The binder covers a mostly helical surface of the Hpt domain protein from Anaerotruncus colihominis, where nonpolar side chains lie among a number of acidic ones.

Target sequence: MEFGQLLRDIGVDEKATLERFGGMSELLKKFILKFPEDPTYGRLVNVIENGVLEDVEREVHTLKGLTANLGISGLNQICSECLDYLRQRKTTLLPELYLRIQEEYDRVVELISEYHS

The binder is a minibinder of 67 residues that meets this surface with two helices.

Starting sequence: GLTPKQRAAARRDAMNGELLLRVDRRVRKIREASGGDPGAEEAYRRVKRRLDRLLERLARLVARRAQ

In silico complex, binder last:
Amino acid sequence: MEFGQLLRDIGVDEKATLERFGGMSELLKKFILKFPEDPTYGRLVNVIENGVLEDVEREVHTLKGLTANLGISGLNQICSECLDYLRQRKTTLLPELYLRIQEEYDRVVELISEYHS
Amino acid sequence: GLTPKQRAAARRDAMNGELLLRVDRRVRKIREASGGDPGAEEAYRRVKRRLDRLLERLARLVARRAQ
Repeated sequence: MEFGQLLRDIGVDEKATLERFGGMSELLKKFILKFPEDPTYGRLVNVIENGVLEDVEREVHTLKGLTANLGISGLNQICSECLDYLRQRKTTLLPELYLRIQEEYDRVVELISEYHS
Repeated sequence: GLTPKQRAAARRDAMNGELLLRVDRRVRKIREASGGDPGAEEAYRRVKRRLDRLLERLARLVARRAQ
């Protein structure tokens, strides 16, 4: 699989994202391929059951920023919705959003895993 | 030993499984705290159906990787 196909399959906003990376396509590739190694998702998993809402918000906000920088738009949007609910204290709605985060995160990282040629 | 790719996949499977189990426990606590509220019961059933589907998918993925 070519890298451009990976970006399209993930749903990366390619033009805006490459522009943020100064047109440096190899740098963008390096950061996309390293996304599964970022510890933020694991930290989110650790705090969603018993952590205070501030800790959950911190990890979701970090994940939102990371996905925005990388143009991973699907996951970024879900994180944004999650932050809105956290800030409004709509905590009974959060479990569904956590499942949506997991599902999209797993989809993205599985695609990256399959890219290795 | 395991390749770096195999170790990464195993870590992802473990994290995904852990997330699903933590969500299961949290949604049960929300349901128990609701005192039988019909809206909370409906939300519980919706989340549980999605959770069960994701657990089944994860189990198939893990089995495929193990050959």

All structures and binding outcomes here are computed predictions, and none has been measured.

At the start, the binder's first helix lays Met15, Leu19 and Val23 across a target patch that includes Tyr41, Val45, Ile48, Pro95, Tyr98 and Leu99. The second helix adds leucines against target Leu99 and arginines opposite the acidic residues.

With p.Ile30Val, predicted affinity falls. Binder Ile30, in the first helix, rests against target Thr92 and Pro95. Valine is one carbon shorter and may not reach them, but this candidate cannot be placed on the target reliably, so its contacts are unknown.

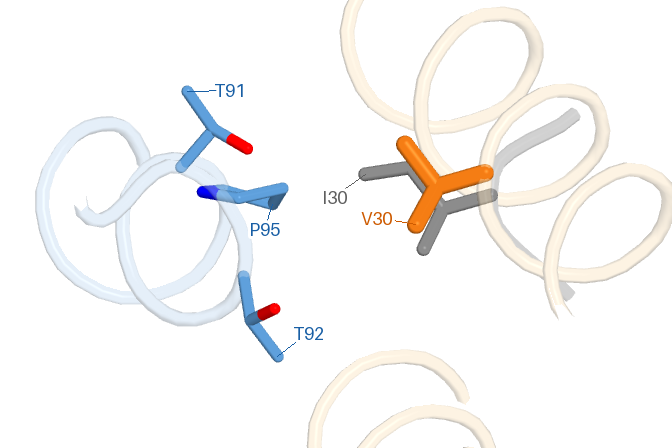
The p.Ile30Val site is shown with target Thr91, Thr92 and Pro95, the old side chain in gray, the new in orange and the target's residues in blue. These views use one predicted model apiece and draw its polar contacts as dashes; some don't hold up in repeat predictions, and the text doesn't count them.

The next candidate, p.Leu61Arg, scores far above the start and becomes the best design so far. Leucine at this second-helix position has no lasting contact, whereas arginine forms salt bridges with target Asp106 and Glu110. A long, positive side chain suits this acidic pair, which probably explains the gain. Elsewhere, binder Arg12 gains a hydrogen bond to target Ser113, and binder Leu20 meets target Gln102.

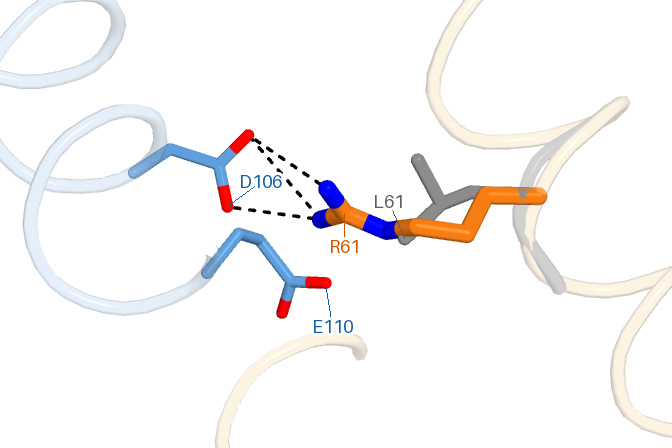
The p.Leu61Arg site is shown with target Asp106 and Glu110.

Adding p.Val47Ala to the Arg61 design reduces predicted binding. Valine in the second helix sits against target Glu96, while alanine only grazes Glu96 and Leu99. Removing two methyl groups probably loosens the fit.

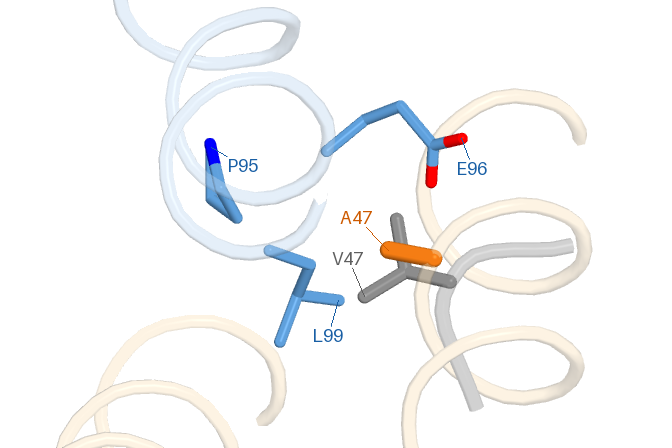
Target Pro95, Glu96 and Leu99 are drawn around p.Val47Ala.

When p.Ile30Val is tried with Arg61 present, predicted affinity is far lower. Isoleucine's contacts with target Thr92 and Pro95 disappear, and valine finds no stable replacement. The extra carbon seems necessary to span the gap.

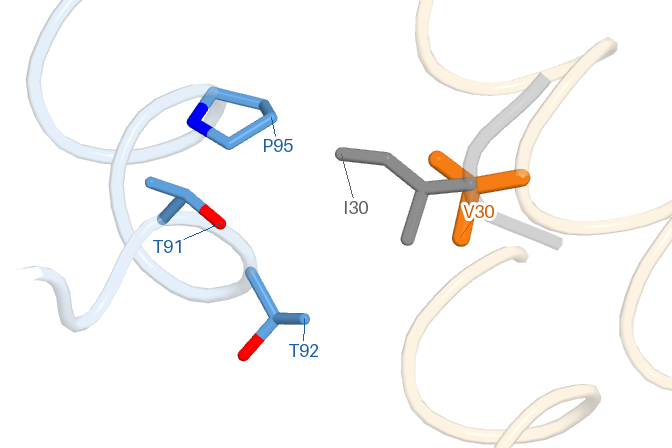
The mutation p.Ile30Val appears beside target Thr91, Thr92 and Pro95.

The pair p.Met15Arg/p.Ile30Val scores far below the best design so far. Arginine lies against target Tyr41, Gly42 and Val45 as methionine did, and Val30 again loses touch with the target. Since p.Ile30Val alone causes a large drop, the effect of Arg15 cannot be separated out.

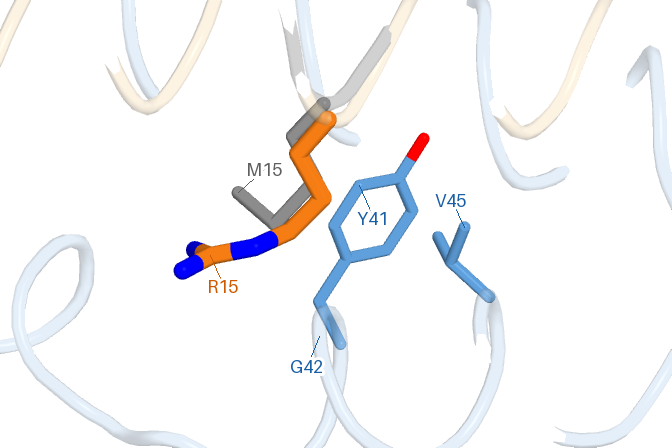
The p.Met15Arg site is shown with target Tyr41, Gly42 and Val45.

Predicted binding is weaker with p.Leu54Val. From the second helix, leucine reaches both target Leu99 and Glu103, but valine reaches only Glu103. The lost nonpolar contact is a likely cause, and the salt bridge from binder Arg53 to target Glu103 goes as well.

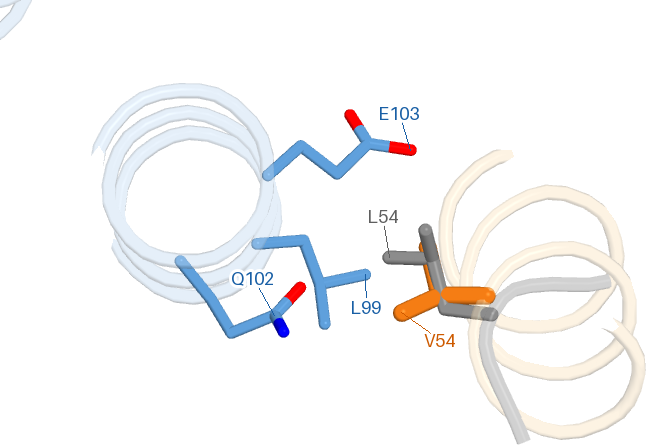
Target Leu99, Gln102 and Glu103 are drawn around p.Leu54Val.

For p.Leu20Pro, predicted affinity falls sharply. Leucine touches target Gln102, and the proline variant has no dependable placement. Proline lacks the backbone amide hydrogen that a helix uses for bonding, so it plausibly distorts the first helix in the middle of its binding face.

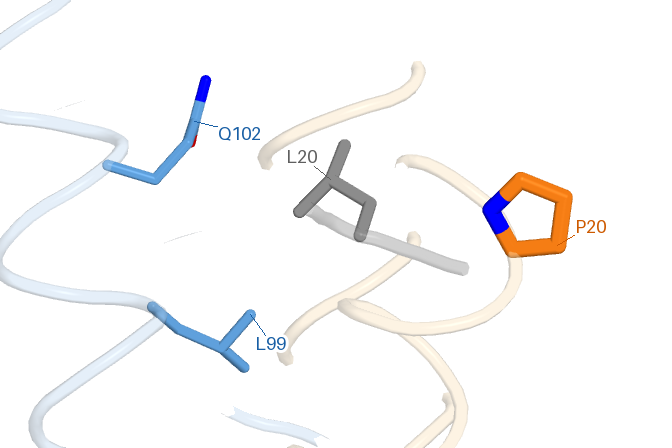
The p.Leu20Pro variant is laid onto the earlier design's pose, with target Leu99 and Gln102.

The mutation p.Arg46Glu makes predicted binding much weaker. Arginine in the second helix forms a salt bridge with target Glu96, while glutamate holds no steady contact. The reversal removes an attraction and probably introduces repulsion.

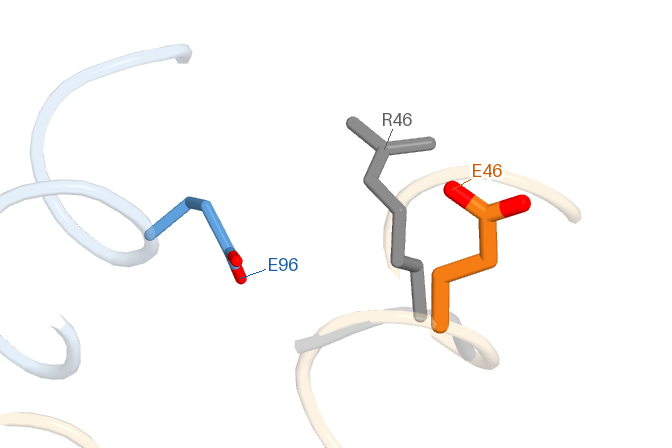
The p.Arg46Glu site is shown with target Glu96.

With p.Leu20Tyr, predicted affinity is lower. Tyrosine keeps the contact with target Gln102, adds a hydrogen bond to it and reaches Leu99. However, binder Asn16, one turn away, loses its hydrogen bond to target Tyr41 and its packing against Asp106. The bulky ring may cost its neighbor more than it adds.

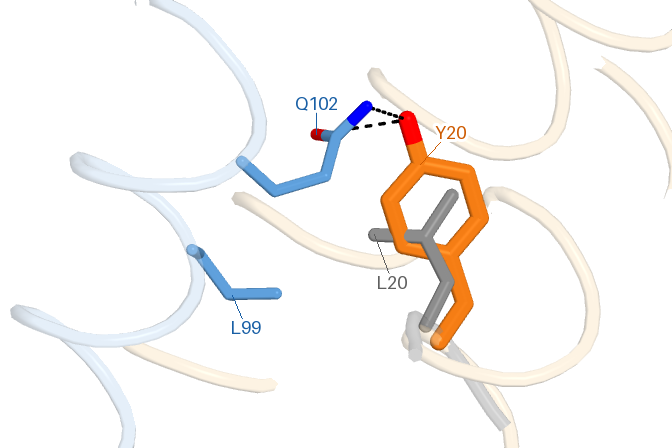
Target Leu99 and Gln102 are drawn beside p.Leu20Tyr.

At the same position, p.Leu20Met leaves predicted binding essentially unchanged, and leucine stays. Methionine touches target Gln102 as leucine does. Binder Asn16 loses contacts here too, though not its bond to target Tyr41. A flexible, helix-friendly side chain of similar size seems to be tolerated.

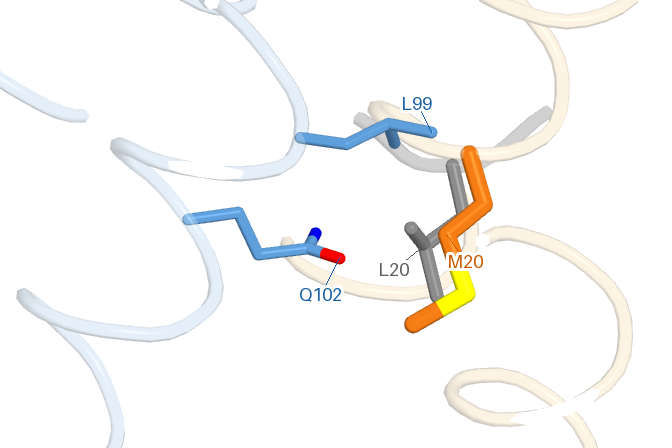
Target Leu99 and Gln102 are drawn beside p.Leu20Met.

The candidate p.Leu51Arg scores below the best design so far. Leucine in the second helix nestles against target Leu99, which arginine hardly reaches. Even on an acidic target, a positive charge appears to be a poor exchange where the immediate partner is nonpolar.

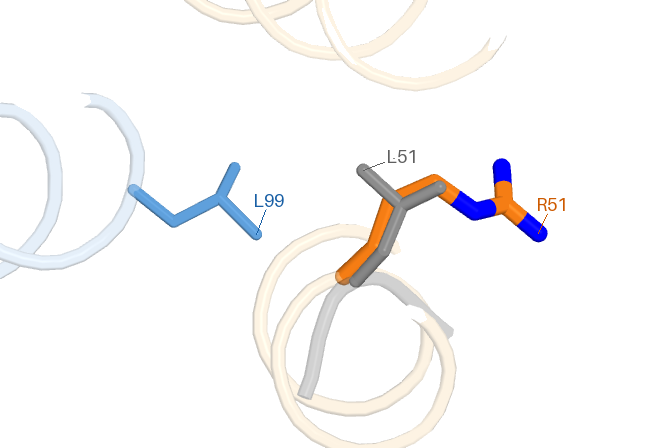
The p.Leu51Arg site is shown with target Leu99.

Predicted affinity rises with p.Val27Ala, which is carried forward alongside Arg61. Valine in the first helix only brushes target Pro95, yet the smaller alanine packs against it. Less bulk may let the binder settle closer, an idea supported by new contacts from binder Arg26, Ile30 and Val47 to target Glu49, Thr91 and Pro95, respectively.

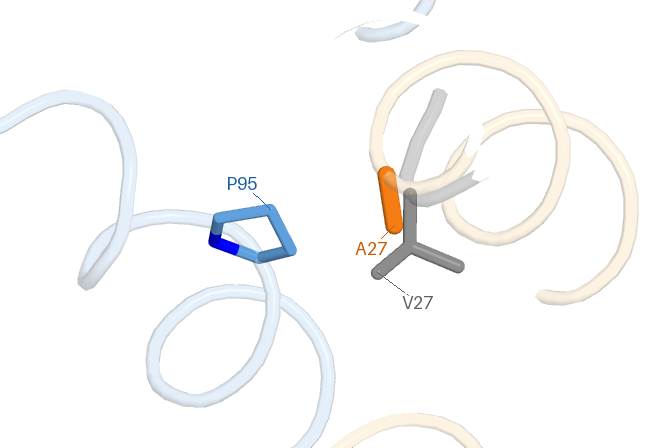
The mutation p.Val27Ala appears beside target Pro95.

On this new background, p.Met15Leu scores about the same and is not kept. Both side chains cover target Tyr41, Gly42 and Val45, suggesting that either nonpolar residue can serve.

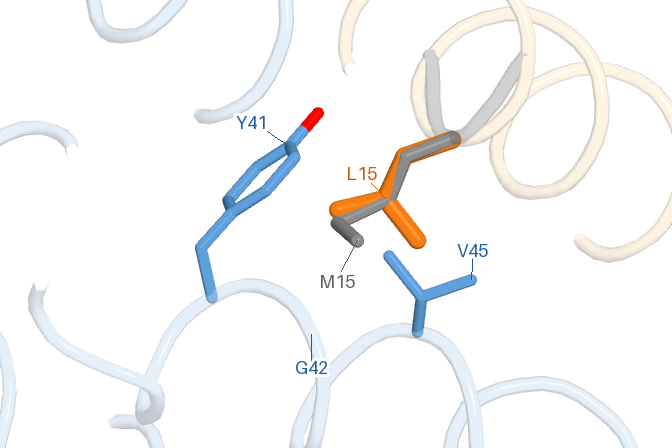
Target Tyr41, Gly42 and Val45 are drawn around p.Met15Leu.

With p.Leu19Phe/p.Arg46Ser, predicted binding is improved, and both mutations join the best design so far. Phenylalanine retains leucine's contacts with target Tyr41, Val45, Ile48 and Gln102 and adds Leu44 and Tyr98, as though filling the nonpolar patch more completely. Serine replaces the salt bridge to target Glu96 with a hydrogen bond. Neither mutation is tested alone, so the credit cannot be assigned, but position 46 evidently need not be positive in this setting.

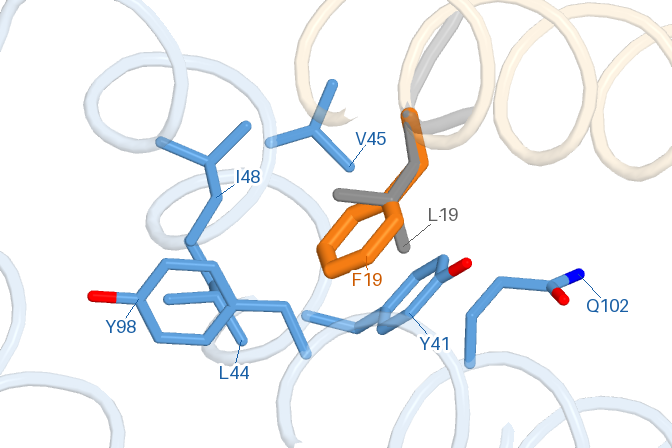
The p.Leu19Phe site is shown with target Tyr41, Leu44, Val45, Ile48, Tyr98 and Gln102.

Next comes p.Leu54Trp, for which predicted affinity is much lower. Tryptophan hydrogen-bonds to target Gln102 and lies against Gln102, Glu103 and Asp106, but gives up Leu99. Binder Asn16 also loses its bond to target Tyr41. Both the smaller valine and the larger tryptophan miss Leu99, which suggests that leucine's fit there matters more than extra contacts.

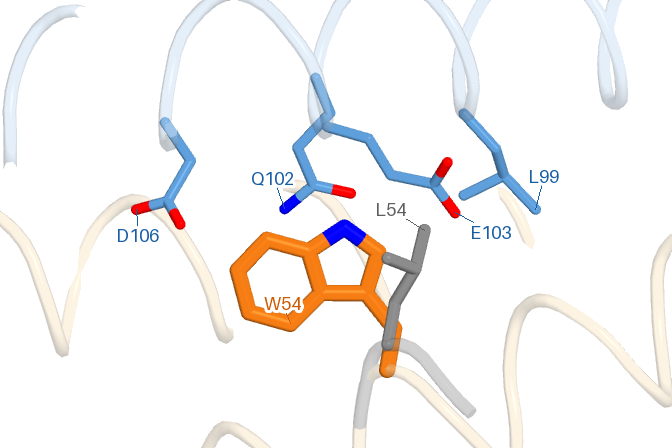
Target Leu99, Gln102, Glu103 and Asp106 are drawn around p.Leu54Trp.

Predicted binding holds about level with p.Arg25Ala, and arginine is retained. Alanine in the first helix still touches target Glu49 but cannot form the salt bridge. That bridge apparently contributes little, perhaps because water competes for both charges.

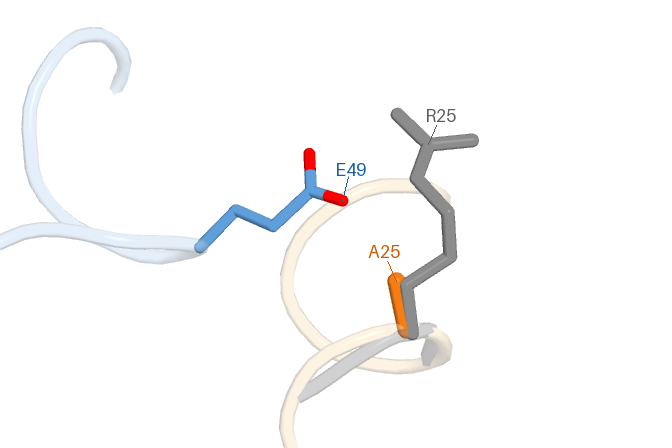
The p.Arg25Ala site is shown with target Glu49.

The best design overall carries p.Leu19Phe/p.Val27Ala/p.Arg46Ser/p.Leu61Arg. Its predicted binding is far stronger than that of the start, and its interface is modelled with confidence.

Final sequence: GLTPKQRAAARRDAMNGEFLLRVDRRARKIREASGGDPGAEEAYRSVKRRLDRLLERLARRVARRAQ

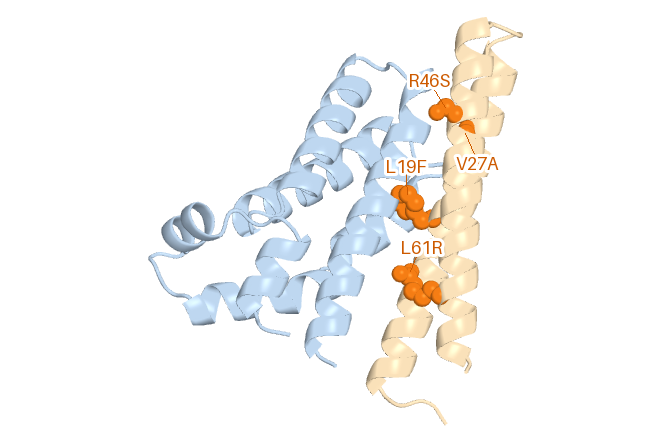
The whole final complex shows the target in pale blue and the binder in pale orange, with side chains that differ from the start as orange spheres.

Against this target, the predictions favor a closely fitted nonpolar center with positive charges beside it. On the binder's first helix, that means methionine or leucine at 15, Phe19 (tested only with Ser46) and Val23 over the patch around target Tyr41, Ile48 and Tyr98. Leucine or methionine suits position 20, while a small Ala27 and a full-length Ile30 suit target Pro95. Binder Asn16 supplies hydrogen bonds, although it and Val23 are never varied.

On the second helix, the predictions favor Val47 against target Pro95 and Glu96, and leucines at 51 and 54 against target Leu99. Position 46 is best given a side chain that can bond to target Glu96, and Arg61 opposite target Asp106 and Glu110 brings the largest predicted gain. The changes to avoid are shortening binder positions 30, 47 or 54, placing a bulky ring at 20 or 54, and introducing proline at 20, arginine at 51 or a negative charge at 46.